Engineer: The target is the AtuA-like ferredoxin-fold domain-containing protein from Actinomycetes.

Target sequence: MHPGRGVGARSGDKGSDANVGVWARSDHAYAALRGWLTTERFTQLLPETAGLDVERYELPNLRAVNFVVRGLLAGNLVDPQAKGLGERLRARIAESA

Starting binder sequence: DEEEEEEDDDEVKAEIEGMMPKISEFFKRVLAFRDLDDVEEVEERSKNFIAAFVDQLKNPKLKLMIANLLRARLADELEEAEEEEQ

Backbone model:
Amino acid sequence: MHPGRGVGARSGDKGSDANVGVWARSDHAYAALRGWLTTERFTQLLPETAGLDVERYELPNLRAVNFVVRGLLAGNLVDPQAKGLGERLRARIAESA
Amino acid sequence: DEEEEEEDDDEVKAEIEGMMPKISEFFKRVLAFRDLDDVEEVEERSKNFIAAFVDQLKNPKLKLMIANLLRARLADELEEAEEEEQ
Repeated sequence: MHPGRGVGARSGDKGSDANVGVWARSDHAYAALRGWLTTERFTQLLPETAGLDVERYELPNLRAVNFVVRGLLAGNLVDPQAKGLGERLRARIAESA
Repeated sequence: DEEEEEEDDDEVKAEIEGMMPKISEFFKRVLAFRDLDDVEEVEERSKNFIAAFVDQLKNPKLKLMIANLLRARLADELEEAEEEEQ
């Protein structure tokens, strides 16, 4: 079940790793988000993360799922768009509704 | 054992589970700051409260996750409040 177009997302980085958080604005939407946004779906939506170690964490009391992508930023192989990773994910989730 | 990464992952998950009640209380308190009339005071109190909460966490990955999410959630909630007033 798709979580709806109203989810939020934001990315950050520390060293070579990218941190991407996604949250819902209701309990119902969070239940859908938690089931829909698997690690596999995450890498399909952000192909630059495919083949990397992607860690997934659920934070239900924040209605959020957070991904840590290990090594995405190593050697600057990932372009300056790493800052926009969260916004791209949010947009692609919304477009898939 | 090849499970060191899994153990780190398990440690993060365990810390998340142990901190869930505090995270819930924190979230309620941050949301209550929206009742203040002064946006600058809301931002200052929220920043200080987030920093103090993050300092209690042990795992560096969790510190980053929580700081990022709380800042984003607060900004999102403030935007929603403004839209409803207009």

Analyst: All structures and binding changes here are computed predictions, not laboratory measurements.

Engineer: The first variant combines M20N and K28R. Binder Met20 lies against target Leu59 and Asn61, while Lys28 has no lasting contact. Is predicted binding raised, lowered or preserved?

Analyst: Lowered, and the binder cannot be placed reliably. Asparagine may be too short and polar to cover target Leu59, though either mutation could be responsible.

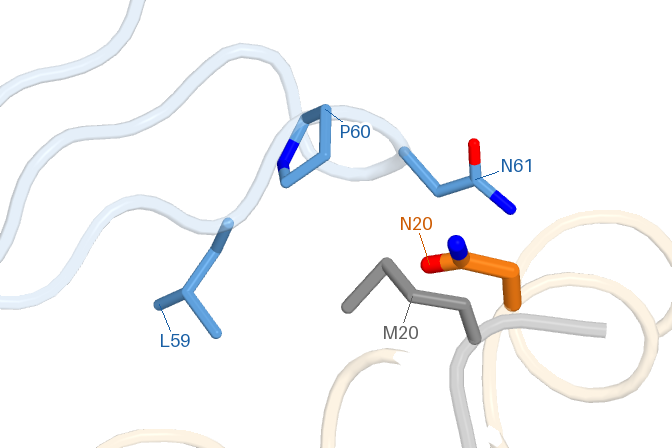
Close-up of M20N by target Leu59, Pro60 and Asn61, with the old side chain gray, the new one orange and target residues blue. In every panel, a dashed line is a polar contact in that particular model; the text goes by what most predictions agree on, which may be fewer bonds.

Engineer: Binder Leu69, in helix 3, rests on target Gly21, Leu59, Leu62 and Ala64. True or false: L69I weakens predicted binding.

Analyst: True. Isoleucine keeps target Leu62 and Ala64 but loses Gly21 and Leu59. Branching nearer the backbone may fit less well in this pose.

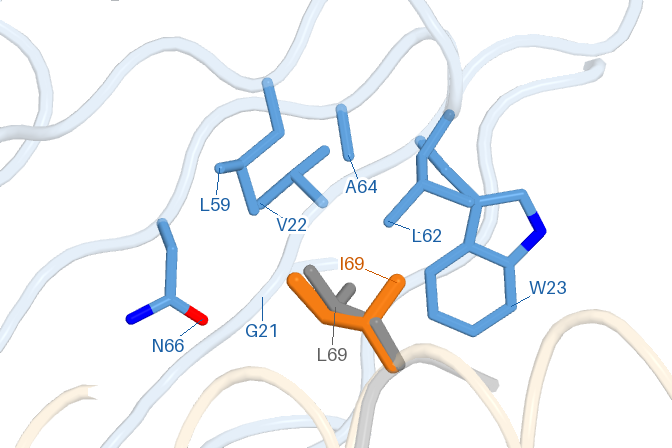
Close-up of L69I amid target Gly21, Trp23, Leu59, Leu62 and Ala64.

Engineer: Binder Asp76 hydrogen-bonds to target Trp23 and forms a salt bridge with Arg25. Does D76Y leave the target more firmly bound?

Analyst: No, far less firmly in the prediction, with no dependable pose. Tyrosine removes the charge that complements target Arg25 and probably crowds the site.

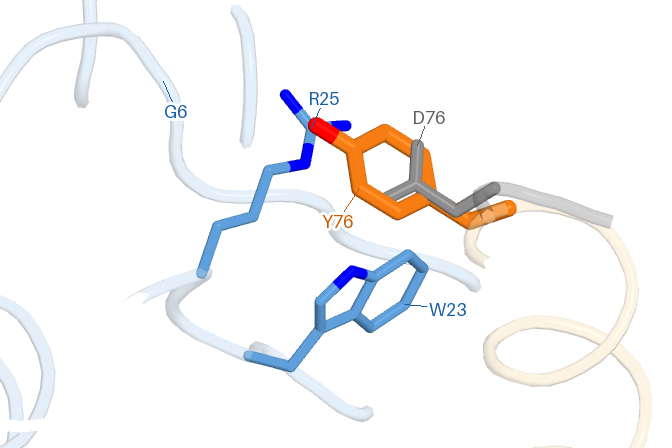
Close-up of D76Y, overlaid on the earlier pose, by target Trp23 and Arg25.

Engineer: Binder Ile23 touches target Leu62, and binder Arg73 lies on target Trp23 while hydrogen-bonding to Leu62's backbone. Do I23Q and R73M together cost anything?

Analyst: No, predicted binding holds, though without a gain neither is kept. Gln23 only grazes the target, and Met73 loses the hydrogen bond but still covers target Trp23. Removing a positive charge near target Arg63 may compensate.

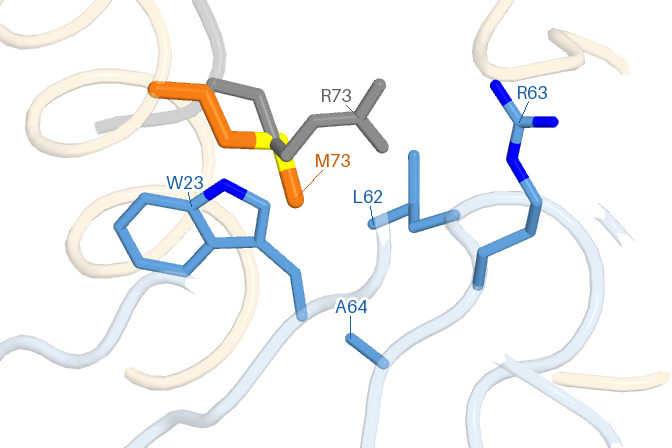
Close-up of R73M beside target Trp23, Leu62 and Arg63.

Engineer: Is L69R, replacing the leucine against target Leu59, Leu62 and Ala64, a downgrade from the running best?

Analyst: Yes, a large predicted downgrade, with no trustworthy placement. Burying a long, charged side chain in that hydrophobic patch is probably costly.

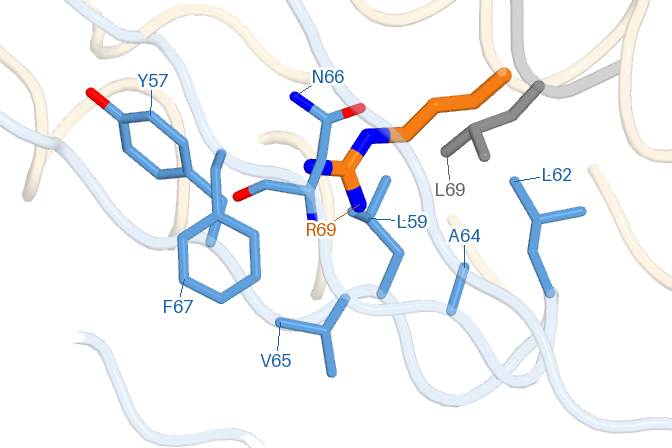
Close-up of L69R, overlaid on the earlier pose, near target Leu59, Leu62 and Ala64.

Engineer: L31E changes a binder residue with no regular target contact, and R73M again replaces the arginine on target Trp23. Which way does binding move?

Analyst: It is predicted to be preserved, so the starting design stays. Glu31 remains off the interface and Met73 lies on target Trp23, suggesting methionine can substitute for arginine's greasy stem.

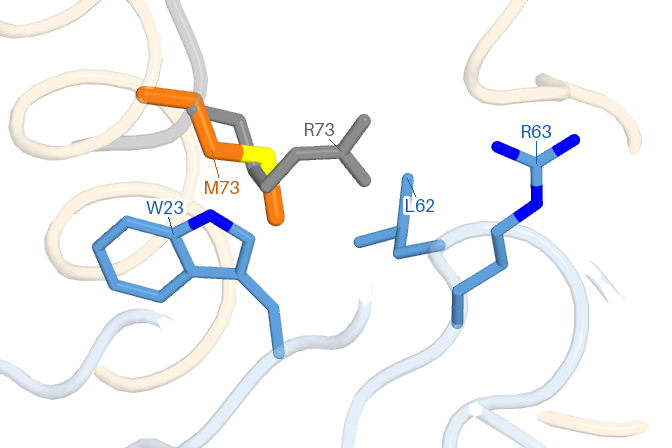
Close-up of R73M with target Trp23, Leu62 and Arg63.

Engineer: Binder Asp1 has no stable contact, and Ala72 touches target Arg10 and Trp23. True or false: D1S with A72G weakens binding.

Analyst: False, predicted binding strengthens, making this the running best. Gly72 just brushes those residues, while binder Asn68 gains a hydrogen bond to target Arg10 and binder Ile16 reaches target Leu59. Losing the methyl may let the helix settle closer, but D1S could contribute.

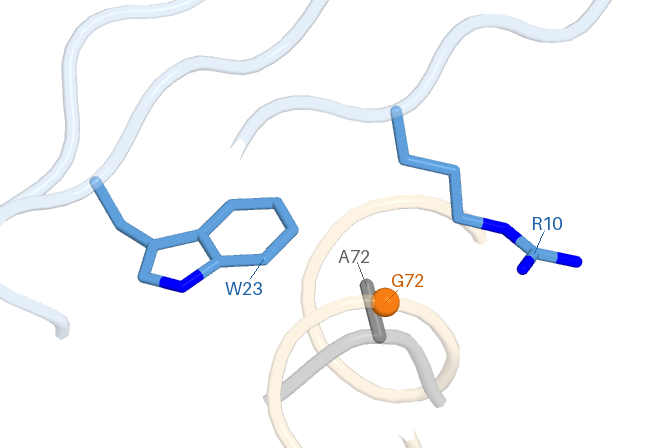
Close-up of A72G facing target Arg10 and Trp23.

Engineer: In helix 1, binder Asp9 hydrogen-bonds to target Tyr57, and Ser24 touches target Asn61. Do D9P and S24G give a firmer hold?

Analyst: Yes, the predicted hold is firmer, and both are carried forward. Pro9 sits against target Glu55 and Tyr57, while Gly24 hardly meets Asn61. Proline may help by offering a nonpolar ring and removing an acid near Glu55, though the mutations' effects are not separated.

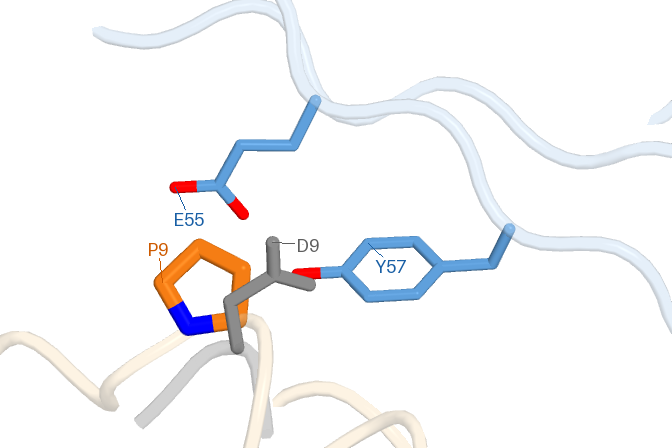
Close-up of D9P beside target Glu55 and Tyr57.

Engineer: Does I23Y, enlarging the binder's isoleucine on target Leu62, cost anything?

Analyst: Yes, much predicted binding is lost. Tyr23 touches target Asn61 and Leu62, but binder Met20 and Met65 lose target Leu59, and Pro9 loses target Glu55. The ring may push the helices out of position.

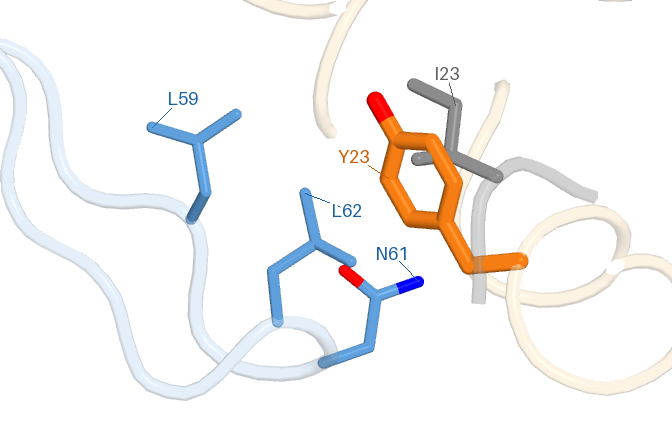
Close-up of I23Y by target Leu59, Asn61 and Leu62.

Engineer: Binder Leu69 now touches target Trp23 as well as Gly21, Leu59, Leu62 and Ala64. Is L69I a downgrade here?

Analyst: No, it is a predicted lateral move, and leucine stays. Ile69 loses target Trp23 and Leu59 but keeps Gly21 and adds Asn66. The mutations adopted since its earlier test may give it room to fit.

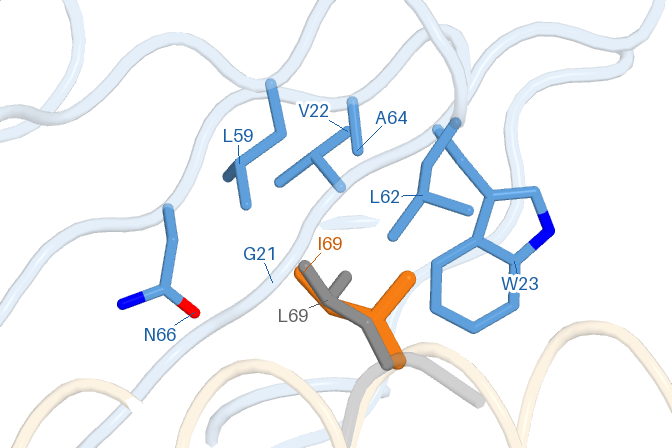
Close-up of L69I among target Gly21, Trp23, Leu59, Leu62 and Asn66.

Engineer: Binder Glu6 forms a salt bridge with target Arg70, and binder Leu64 skims target Lys14 and Asn19. What do E6P and L64I do to binding?

Analyst: They preserve it in the prediction and are not adopted. Pro6 gives up the bridge, while Ile64 rests on target Lys14. Either the bridge matters little or the changes offset each other.

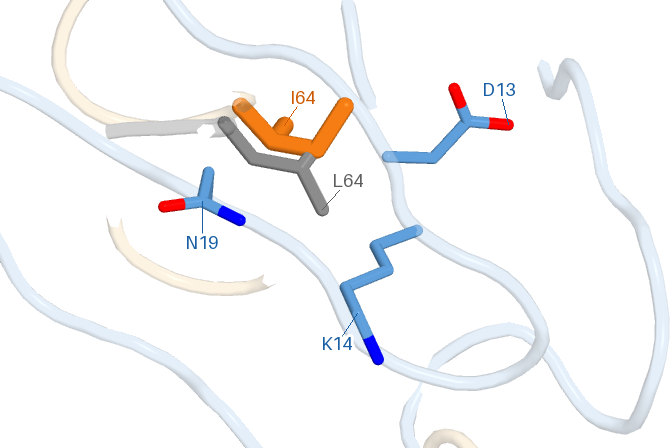
Close-up of L64I near target Asp13, Lys14 and Asn19.

Engineer: Binder Phe27 leans on target Leu62, and Glu77 has no persistent contact. True or false: F27L with E77Y weakens binding.

Analyst: True, predicted binding falls sharply. Leu27 only grazes target Asn61, Tyr77 finds no partner, and binder Pro9 loses target Tyr57. The binder seems to shift, but this pair alone cannot show which mutation causes it.

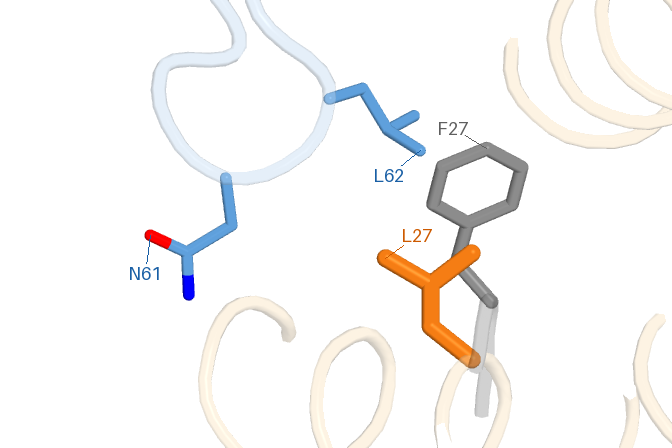
Close-up of F27L by target Asn61 and Leu62.

Engineer: Binder Gly24 lightly touches target Asn61, and binder Lys61 forms a salt bridge with target Glu55. Is the target held more firmly with G24T and K61H?

Analyst: No, much less firmly, as modelled. Thr24 hydrogen-bonds to target Asn61, and His61 to target Asp17 and Asn19. However, the salt bridge disappears, binder Asn68 loses its bonds to target Arg10, and Asp76 no longer lies against target Trp23. The new bonds apparently come with a poorer overall fit.

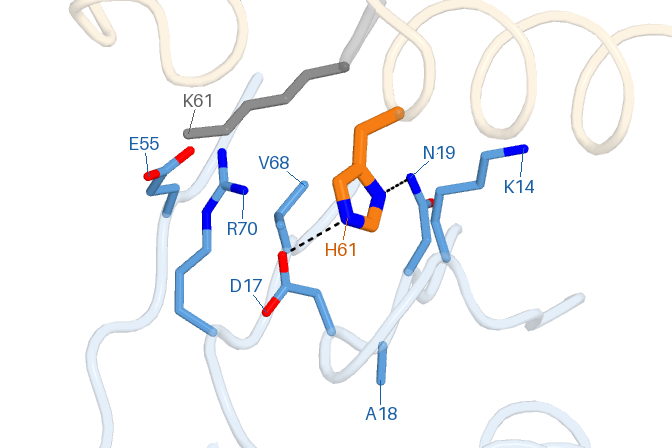
Close-up of K61H among target Lys14, Asp17, Asn19 and Glu55.

Engineer: Does I23Q alone, replacing the binder's isoleucine against target Leu62, carry a cost?

Analyst: Yes, a large predicted one. Gln23 meets target Asn61 instead, and binder Leu69 loses target Trp23 and Leu62. A polar group probably disturbs this hydrophobic cluster. Its earlier tolerance may have depended on R73M or on the starting background.

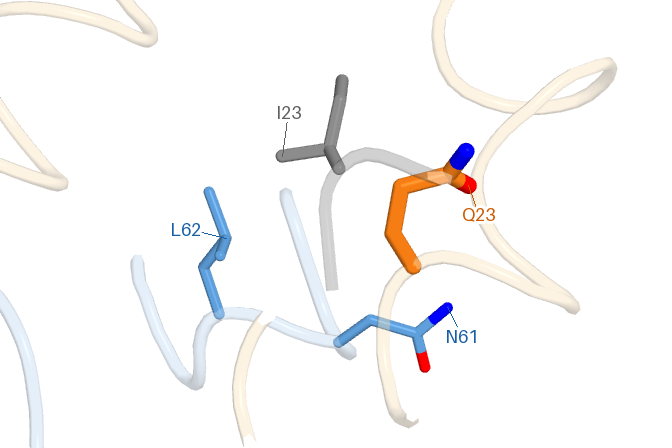
Close-up of I23Q beside target Asn61 and Leu62.

Engineer: Binder Phe33 has no consistent contact, while Arg73 touches target Trp23 and bonds to Leu62's backbone. Is F33L with R73Q a downgrade?

Analyst: Yes, a predicted downgrade. Gln73 keeps both interactions and Leu33 stays off the target, so the contacts do not explain it.

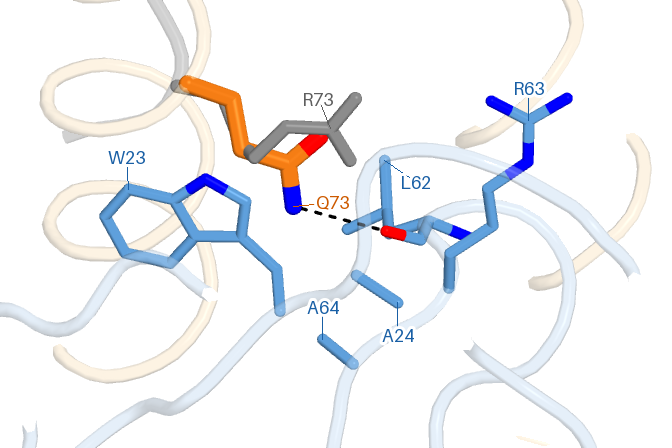
Close-up of R73Q by target Trp23, Leu62 and Arg63.

Engineer: Now F27L by itself replaces the binder's ring on target Leu62. Does binding rise, fall or hold?

Analyst: It is predicted to rise, and this becomes the running best. Leu27 keeps target Leu62, perhaps fitting more easily than the ring, and binder Arg71 no longer sits near the like-charged target Arg10. The earlier loss therefore points to E77Y or the combination.

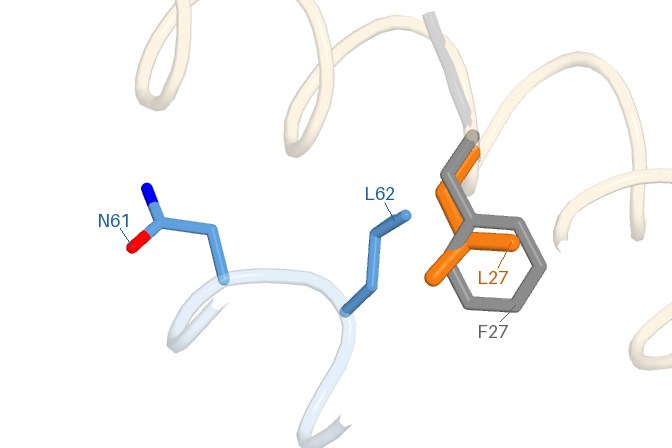
Close-up of F27L with target Asn61 and Leu62.

Engineer: Binder Met20 spans target Leu59, Pro60 and Asn61, and Leu27 touches target Leu62. True or false: M20L with L27I weakens binding.

Analyst: True, and greatly, by prediction. Ile27 keeps target Leu62, but Leu20 retains only Asn61, and binder Pro9 and Lys13 leave target Tyr57. Methionine's flexible reach may help seat helix 1, though L27I could share the blame.

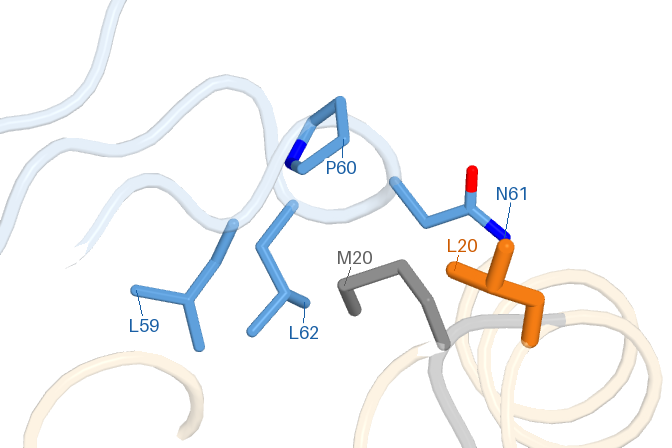
Close-up of M20L near target Leu59, Pro60 and Asn61.

Engineer: Binder Met65 covers target Tyr57, Leu59 and Asn66. Does M65I bind more firmly than the running best?

Analyst: No, about as firmly in the model, so methionine stays. Ile65 covers the same residues, suggesting that hydrophobic bulk suffices, although binder Glu80 loses its salt bridge to target Arg25.

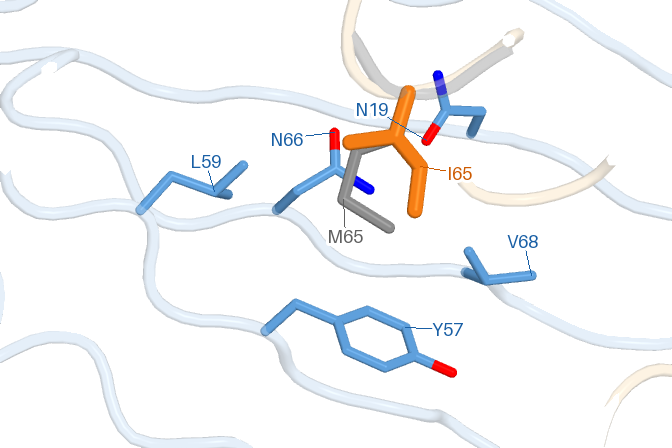
Close-up of M65I against target Tyr57, Leu59 and Asn66.

Engineer: Do M20Q and G72Y cost anything? They replace the binder's methionine on target Leu59, Pro60 and Asn61, and its glycine skimming target Arg10 and Trp23.

Analyst: Yes, predicted binding drops. Gln20 hydrogen-bonds to target Asn61 but loses Leu59. Tyr72 lies against target Arg10 and Trp23, apparently displacing binder Asn68 from Arg10. Either change could account for the drop.

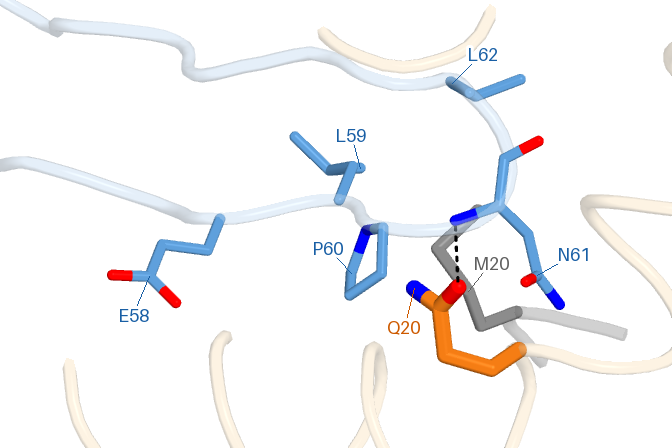
Close-up of M20Q beside target Leu59, Pro60 and Asn61.

Engineer: Which design is best overall?

Analyst: The one carrying D1S, D9P, S24G, F27L and A72G, with a confidently modelled interface and far better predicted binding than the start.

Its sequence is: SEEEEEEDPDEVKAEIEGMMPKIGEFLKRVLAFRDLDDVEEVEERSKNFIAAFVDQLKNPKLKLMIANLLRGRLADELEEAEEEEQ

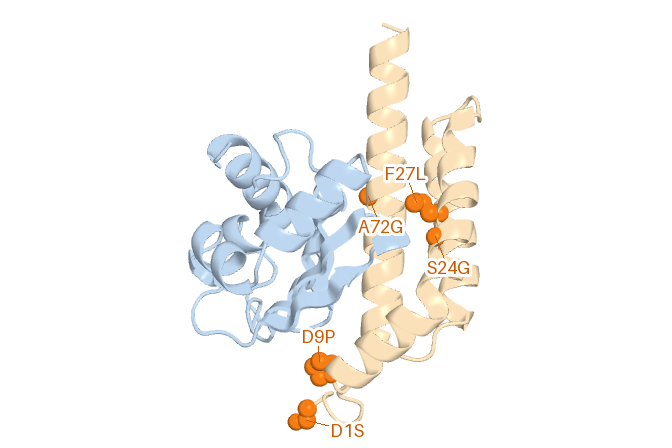
The whole final complex, with the target pale blue, the binder pale orange and side chains that differ from the start as orange spheres.

Engineer: What does this target want from a binder?

Analyst: The predictions favor hydrophobic side chains of moderate size over target Tyr57, Leu59 and Leu62. Binder Pro9, Val12 and Ile16 cover the tyrosine, Met20 reaches Leu59, and Ile23 and Leu27 meet Leu62. Position 65 accepts methionine or isoleucine, while leucine is the safest choice at 69.

Around that core, they favor binder Asp76 against target Trp23 and Arg25, arginine or methionine at 73 over Trp23, Lys61 opposite target Glu55, and Asn68 bonding to target Arg10. Glycine suits binder positions 24 and 72, although each arrived with another mutation.

They disfavor arginine at binder position 69, tyrosine at 23 or 76, and glutamine alone at 23. Every variant replacing Met20 also fares worse, though each includes a second mutation. New contacts seem to offer little when they pull the rest of the binder out of place.